# A nanobody against a Corynebacterium DNA repair protein

The surface this nanobody covers has two neighboring parts: a patch of helices and connecting loops, and a short strand with backbone groups open to hydrogen bonding. Both belong to the target, methylated-DNA--protein-cysteine methyltransferase from Corynebacterium. The binder's CDR2 loop rests on the helical patch, while its CDR3 loop reaches along the strand. All structures and binding outcomes here come from computation, not from measurement.

Target sequence: MGVAMEETFTALATDQGVRRIVFPGEDLSAGDWPVGERPATGQASRHMAEAEKQLEEYLAGQRQVFTVPVDLVDVTTPFRRRVLQALAQIPYGQTITYAQLAEAAGNPRAVRAVASACASNPLPILYPCHRVIHSDGSFGEYRGGRELKAALLEMERGGAGD

Starting nanobody: EVQLVESGGGVVQPGRSLRLSCAASGFTISDYSMHWVRQAPGKGLEWIGNIFRGGLALYNPSLKSLVTISRDDSTNTLYLQMNSLRAEDTAIYYCARLDVPEGYVVIEFDSWGKGTLVTVSS

Residues are numbered sequentially along each chain, not by an antibody scheme. Each variant is built from and compared with the reference, the best design so far, which at first is the starting nanobody.

## CDR2 and the helical patch

What happens when the binder's CDR2 takes F52S and G54N together? Predicted affinity stays about the same, and neither mutation is kept. F52 lies against target Q89 and A104, whereas the small serine only grazes Q89, and N54 finds no lasting partner. The binder shifts, losing packing from its L56, L98 and V100, but its W47 reaches target I96, its L58 reaches target A104, and its N50 hydrogen bonds to target Q89. These gains may offset the losses.

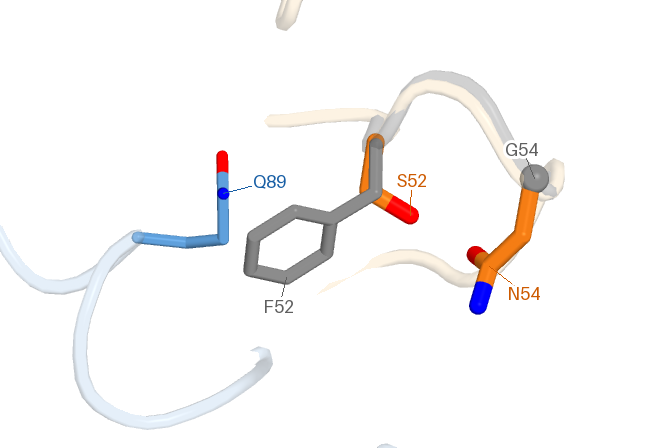
F52S and G54N near target Q89, with the old binder laid onto the new pose, old side chains in gray, new ones in orange and target residues in blue. Throughout, dashed lines are the polar contacts of just the one model drawn; the discussion ignores those that don't recur across predictions.

How does the binder fare with F52R alone? Its predicted affinity is lower, so F52 stays. The variant cannot be placed on the target with confidence. A flexible, charged arginine is plausibly a poor substitute for a flat, nonpolar ring against target Q89 and A104.

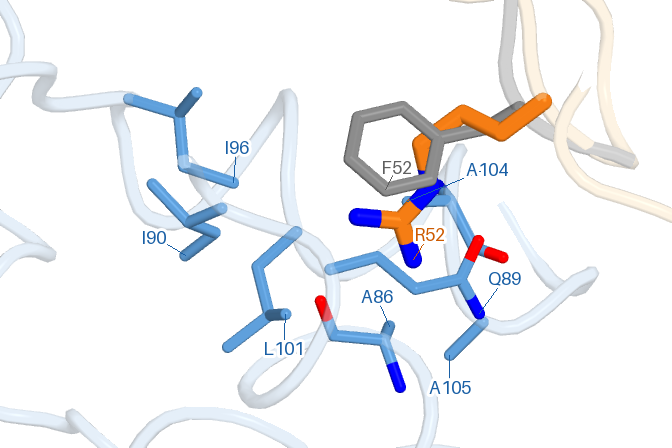
F52R laid onto the earlier design's pose, among target A86, Q89, I90, I96 and A104.

What about pairing N50R in CDR2 with V105M in CDR3? The pair lowers predicted affinity and is dropped. In the reference, binder N50 brushes target Q89, while binder V105 rests on target F66 and L126 and pairs its backbone with target V68. Both replacements are longer and might crowd the interface, but the variant has no reliable pose, and neither mutation can be singled out.

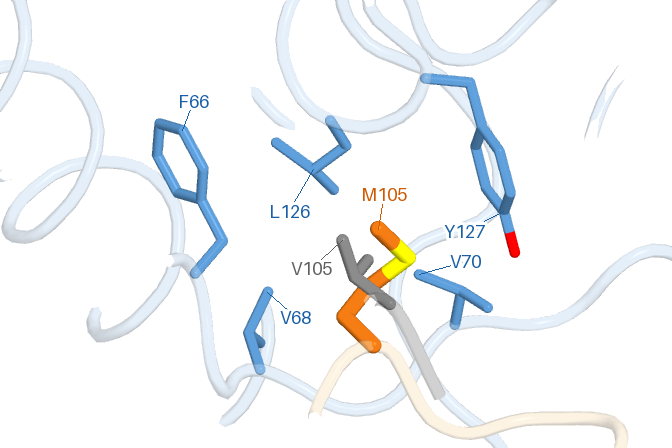
V105M with target F66, V68, V70, L126 and Y127.

Where does N50S, a shorter side chain at that CDR2 site, leave the design? Predicted affinity is lower, and N50 remains. Again the binding position is uncertain. The asparagine's faint contact with target Q89 does not explain the loss, though it may help shape the loop.

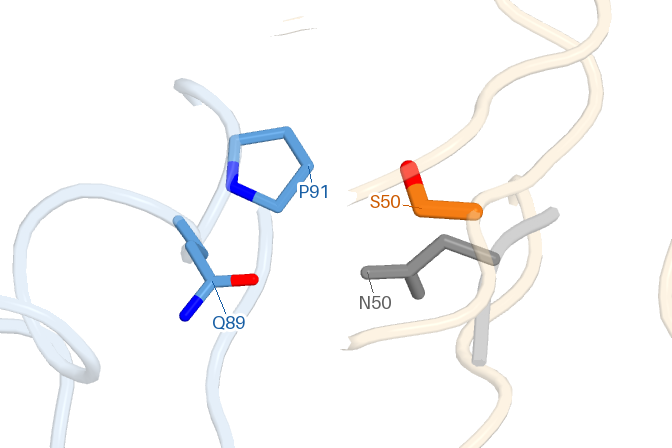
N50S beside target Q89 and P91.

What does adding a methyl group to CDR2 through G54A do? Predicted affinity is far higher, and this variant becomes the reference. Glycine only skims target E103 and A104, whereas alanine settles against A104. Binder N50 gains a hydrogen bond to the backbone of target Q89, and the backbone of binder R53 also bonds to Q89, while binder S33 loses its bond and binder L98 its packing there. The methyl probably fills a small gap and may steady the loop.

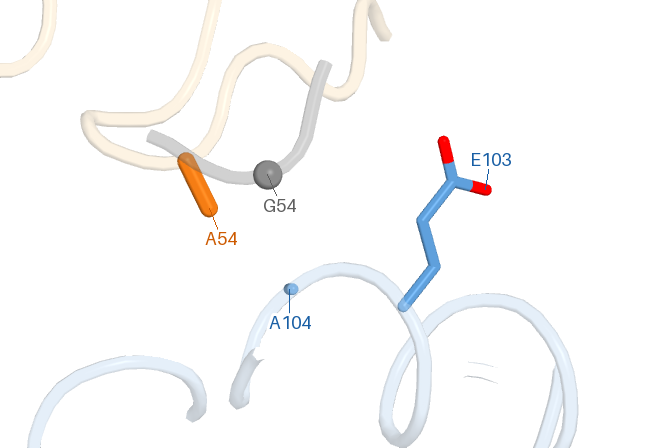
G54A next to target E103 and A104.

Next door in CDR2, what follows from R53I? The result is a much higher predicted affinity, so I53 joins A54 in the reference. Like arginine, isoleucine lies against target Q89 and hydrogen bonds to it through the backbone, but it also covers target Q85, one helical turn away. A compact, branched side chain seems to suit the nonpolar stems of these glutamines.

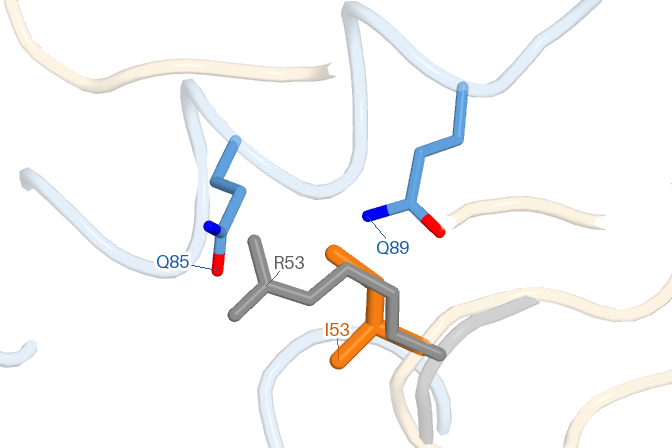
R53I with target Q85 and Q89.

With those neighbors in place, how does binder F52M compare? It comes out lower in predicted affinity and is set aside. F52 now touches target Q89, I90 and A104, and methionine retains only Q89. Since both side chains are nonpolar, the ring's breadth and rigidity probably matter in this pose.

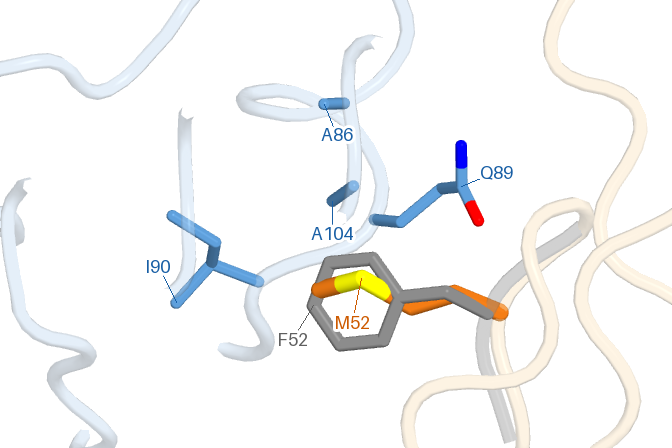
F52M among target A86, Q89, I90 and A104.

What if F52K in CDR2 is combined with V106L in CDR3? Predicted affinity is far lower, and the reference stands. No dependable pose emerges. Putting a charge where the ring meets target Q89, I90 and A104 is a likely cause, as binder V106 hardly reaches target F66, but the pairing leaves this unproven.

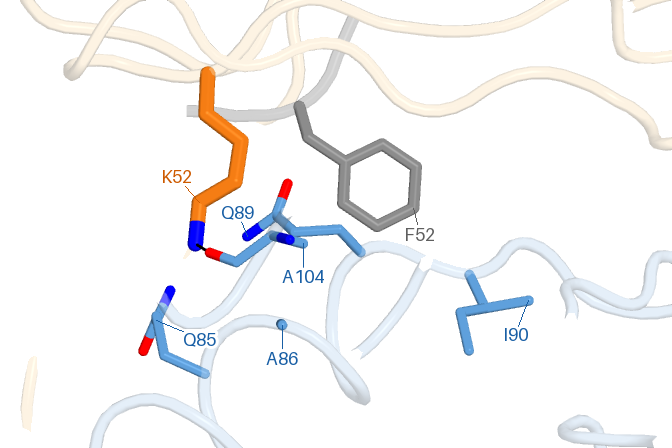
F52K with target Q85, A86, Q89, I90 and A104.

## CDR3 and the target strand

How does CDR3 respond to the acidic side chain of G103D? There is little change in predicted affinity, so glycine stays. Binder G103 makes a backbone hydrogen bond with target V70. Aspartate loses it and only brushes target L72 and R81. The contacts do not show why that loss costs so little.

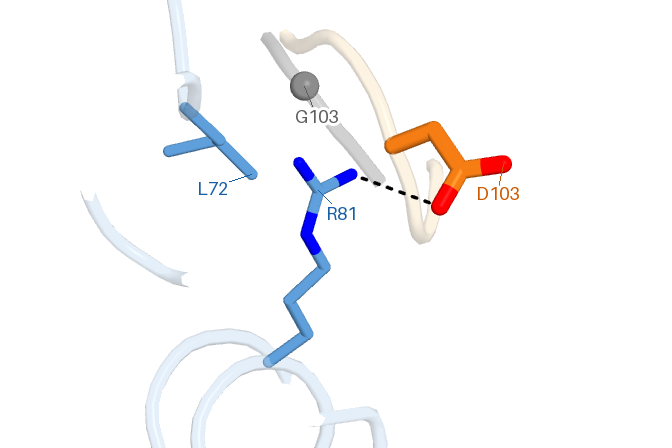
G103D near target L72 and R81, with the old binder laid onto the new pose.

What comes of changing two binder aromatics, with F52T in CDR2 and Y104F in CDR3? This variant has a much lower predicted affinity and is discarded. Its placement is too uncertain to describe. Y104F preserves the ring that lies on target P69, whereas F52T removes the one against target Q89, I90 and A104. That makes F52T the likelier cause, although the missing tyrosine hydroxyl could contribute.

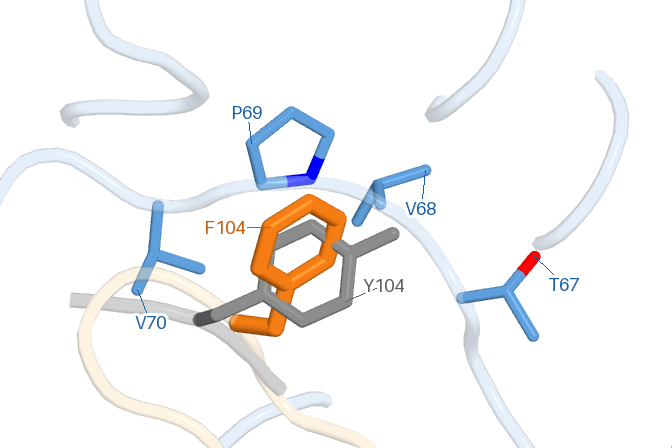
Y104F alongside target T67, V68, P69 and V70.

Does trimming a CDR3 side chain with I107V make a difference? Predicted affinity is essentially unchanged, and the mutation is not kept. Isoleucine sits loosely near target V65, F66 and L126, and valine just as loosely near target V65, F66 and A88. Neither appears to contribute much packing.

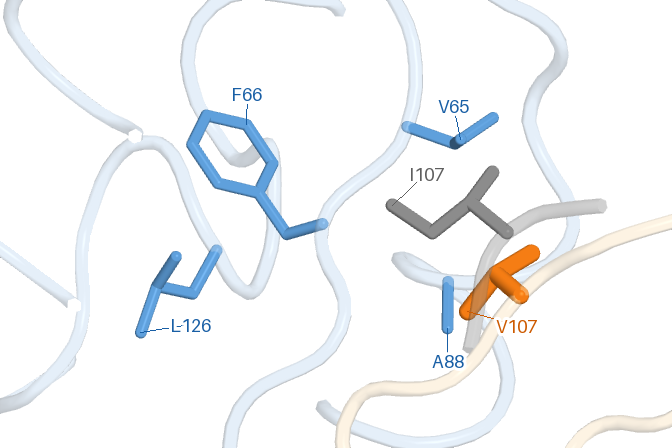
I107V with target V65, F66, A88 and L126.

And if this stretch of CDR3 turns polar, through V106N and I107N? Predicted affinity is higher, and both mutations enter the reference. Binder N106 only grazes target F66 and T67, much as valine grazed F66. Binder N107, unlike the loosely placed isoleucine, rests on target V65 and hydrogen bonds to the backbone of target F66 through both its backbone and its side chain. Binder E102 also gains contact with target L72. An amide suits exposed backbone, so N107 looks like the main contributor, but no variant separates it from N106.

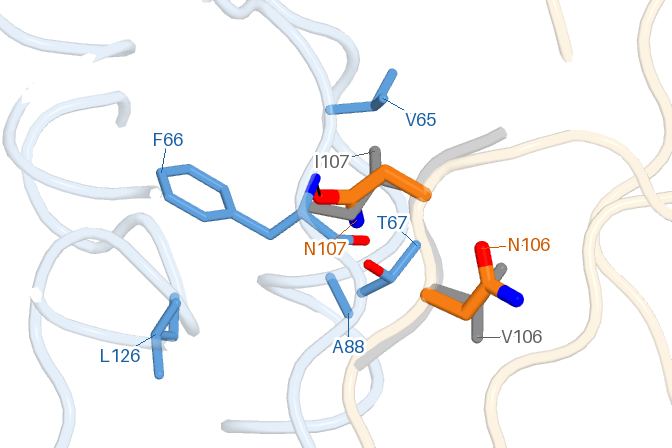
I107N and V106N with target V65, F66, T67, A88 and L126.

## Side chains across both loops

Back in CDR2, what is the effect of adding a hydroxyl with F52Y? It leaves predicted affinity far lower, so phenylalanine is retained. Tyrosine keeps contact with target Q89 but loses I90 and A104, and the binder moves. Its I53 gives up target Q85 and the hydrogen bond to Q89, and its N50 no longer bonds to the Q89 backbone. New bonds from binder S33 and N50 to Q89, and contact between binder W47 and target I96, evidently do not compensate. The site may lack room for the hydroxyl.

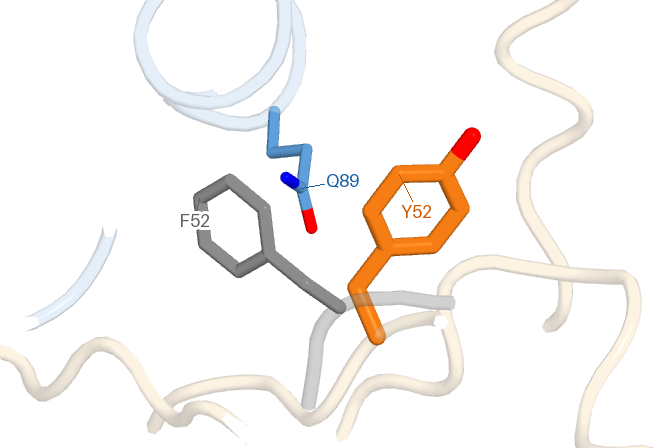
F52Y near target Q89, with the old binder laid onto the new pose.

What happens when G103F puts a large ring on CDR3? Predicted affinity holds about level, and G103 stays. The backbone hydrogen bond with target V70 survives, the ring finds no packing partner, and binder E102 loses target L72. Together with G103D, this suggests that the position tolerates side chains without making much use of them.

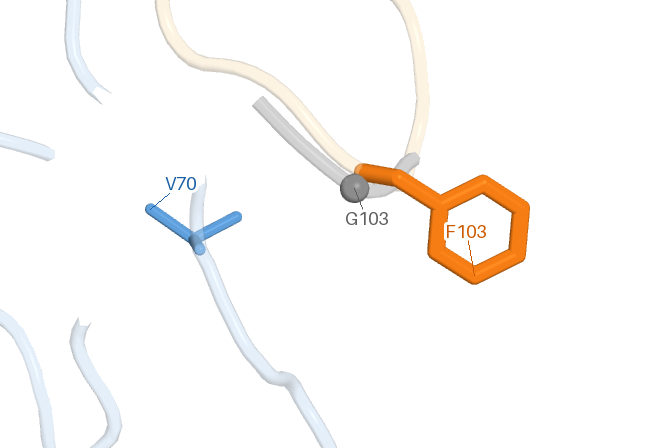
G103F beside target V70.

How do N106T and E108L, further along CDR3, affect the design? They give about the same predicted affinity and are not carried forward. Threonine is as marginal as asparagine near target F66 and T67, and leucine leans on target V65 as glutamate does. The charge at binder position 108 seems unnecessary for that contact.

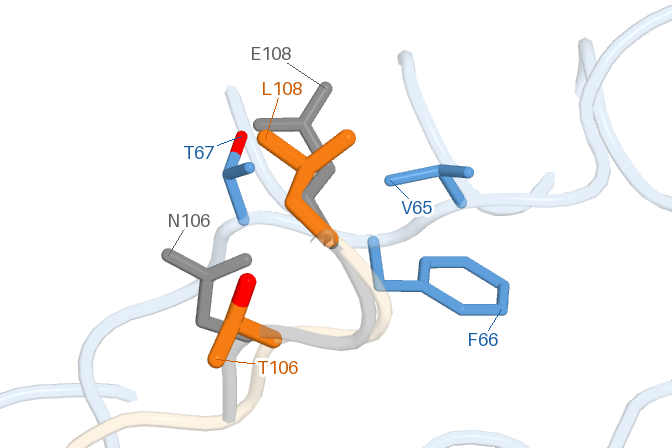
E108L and N106T with target V65, F66 and T67.

What of another CDR3 pair, V105I and E108T? Predicted affinity scarcely moves, leaving the reference in place. Binder V105 touches target V70 and Y127, while isoleucine trades V70 for target F66, V68 and L126 and keeps the backbone bond with V68. Binder T108 still meets target V65. The broader packing brings no evident benefit, for reasons the contacts do not reveal.

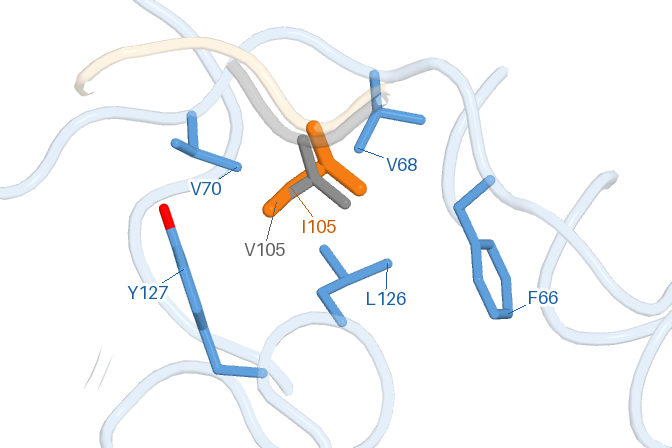
V105I among target F66, V68, V70, L126 and Y127.

How does a longer side chain earlier in CDR3, from V100L, compare? The variant roughly matches the reference in predicted affinity, so valine stays. Binder V100 lies against target Q85 and Q89, and its backbone hydrogen bonds to Q85. Leucine keeps Q89 but exchanges Q85 for target A88, while binder E102 loses target L72. The new packing may balance what is given up.

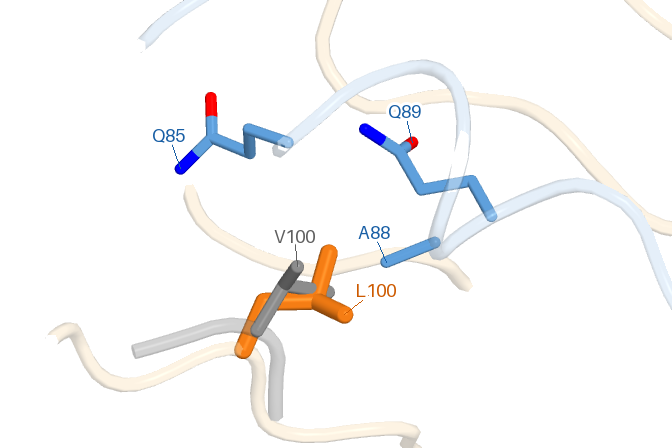
V100L with target Q85, A88 and Q89.

## The whole interface

The best design carries R53I, G54A, V106N and I107N. Its modelled interface is confident, and its predicted affinity is far higher than that of the start.

Its sequence: EVQLVESGGGVVQPGRSLRLSCAASGFTISDYSMHWVRQAPGKGLEWIGNIFIAGLALYNPSLKSLVTISRDDSTNTLYLQMNSLRAEDTAIYYCARLDVPEGYVNNEFDSWGKGTLVTVSS

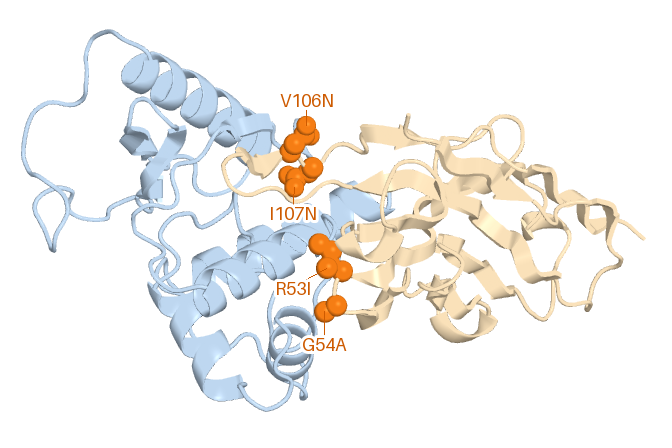
The final complex, with the target in pale blue, the binder in pale orange and side chains that differ from the start as orange spheres.

On the helical patch, the predictions favor a close, largely nonpolar fit from CDR2. Binder F52 sits against target Q89, I90 and A104, binder I53 covers target Q85 and Q89, and the small binder A54 meets target A104. Asparagine is preferred at binder position 50, where it bonds to the backbone of target Q89. Binder W47, L56 and L58 border this patch, though no variant tests them.

Along the strand and its flanking loops, the predictions favor backbone pairing: binder G103 with target V70, binder V105 with target V68, and binder N107 with target F66, reinforced by the asparagine's amide. Binder Y104 lies on target V68 and P69, and binder E102 forms a salt bridge with target R81. Binder positions 100 and 105 accept slightly larger aliphatic side chains, and 103, 106 and 108 tolerate varied chemistry.

The changes to avoid, by these predictions, lie mainly at binder positions 50 and 52. Every variant that replaces N50 fares worse, as does every one that puts a charge, methionine, threonine or tyrosine at 52. Only serine at 52, paired with G54N in a shifted pose of the starting design, breaks even, so the plain phenyl ring remains the favored choice.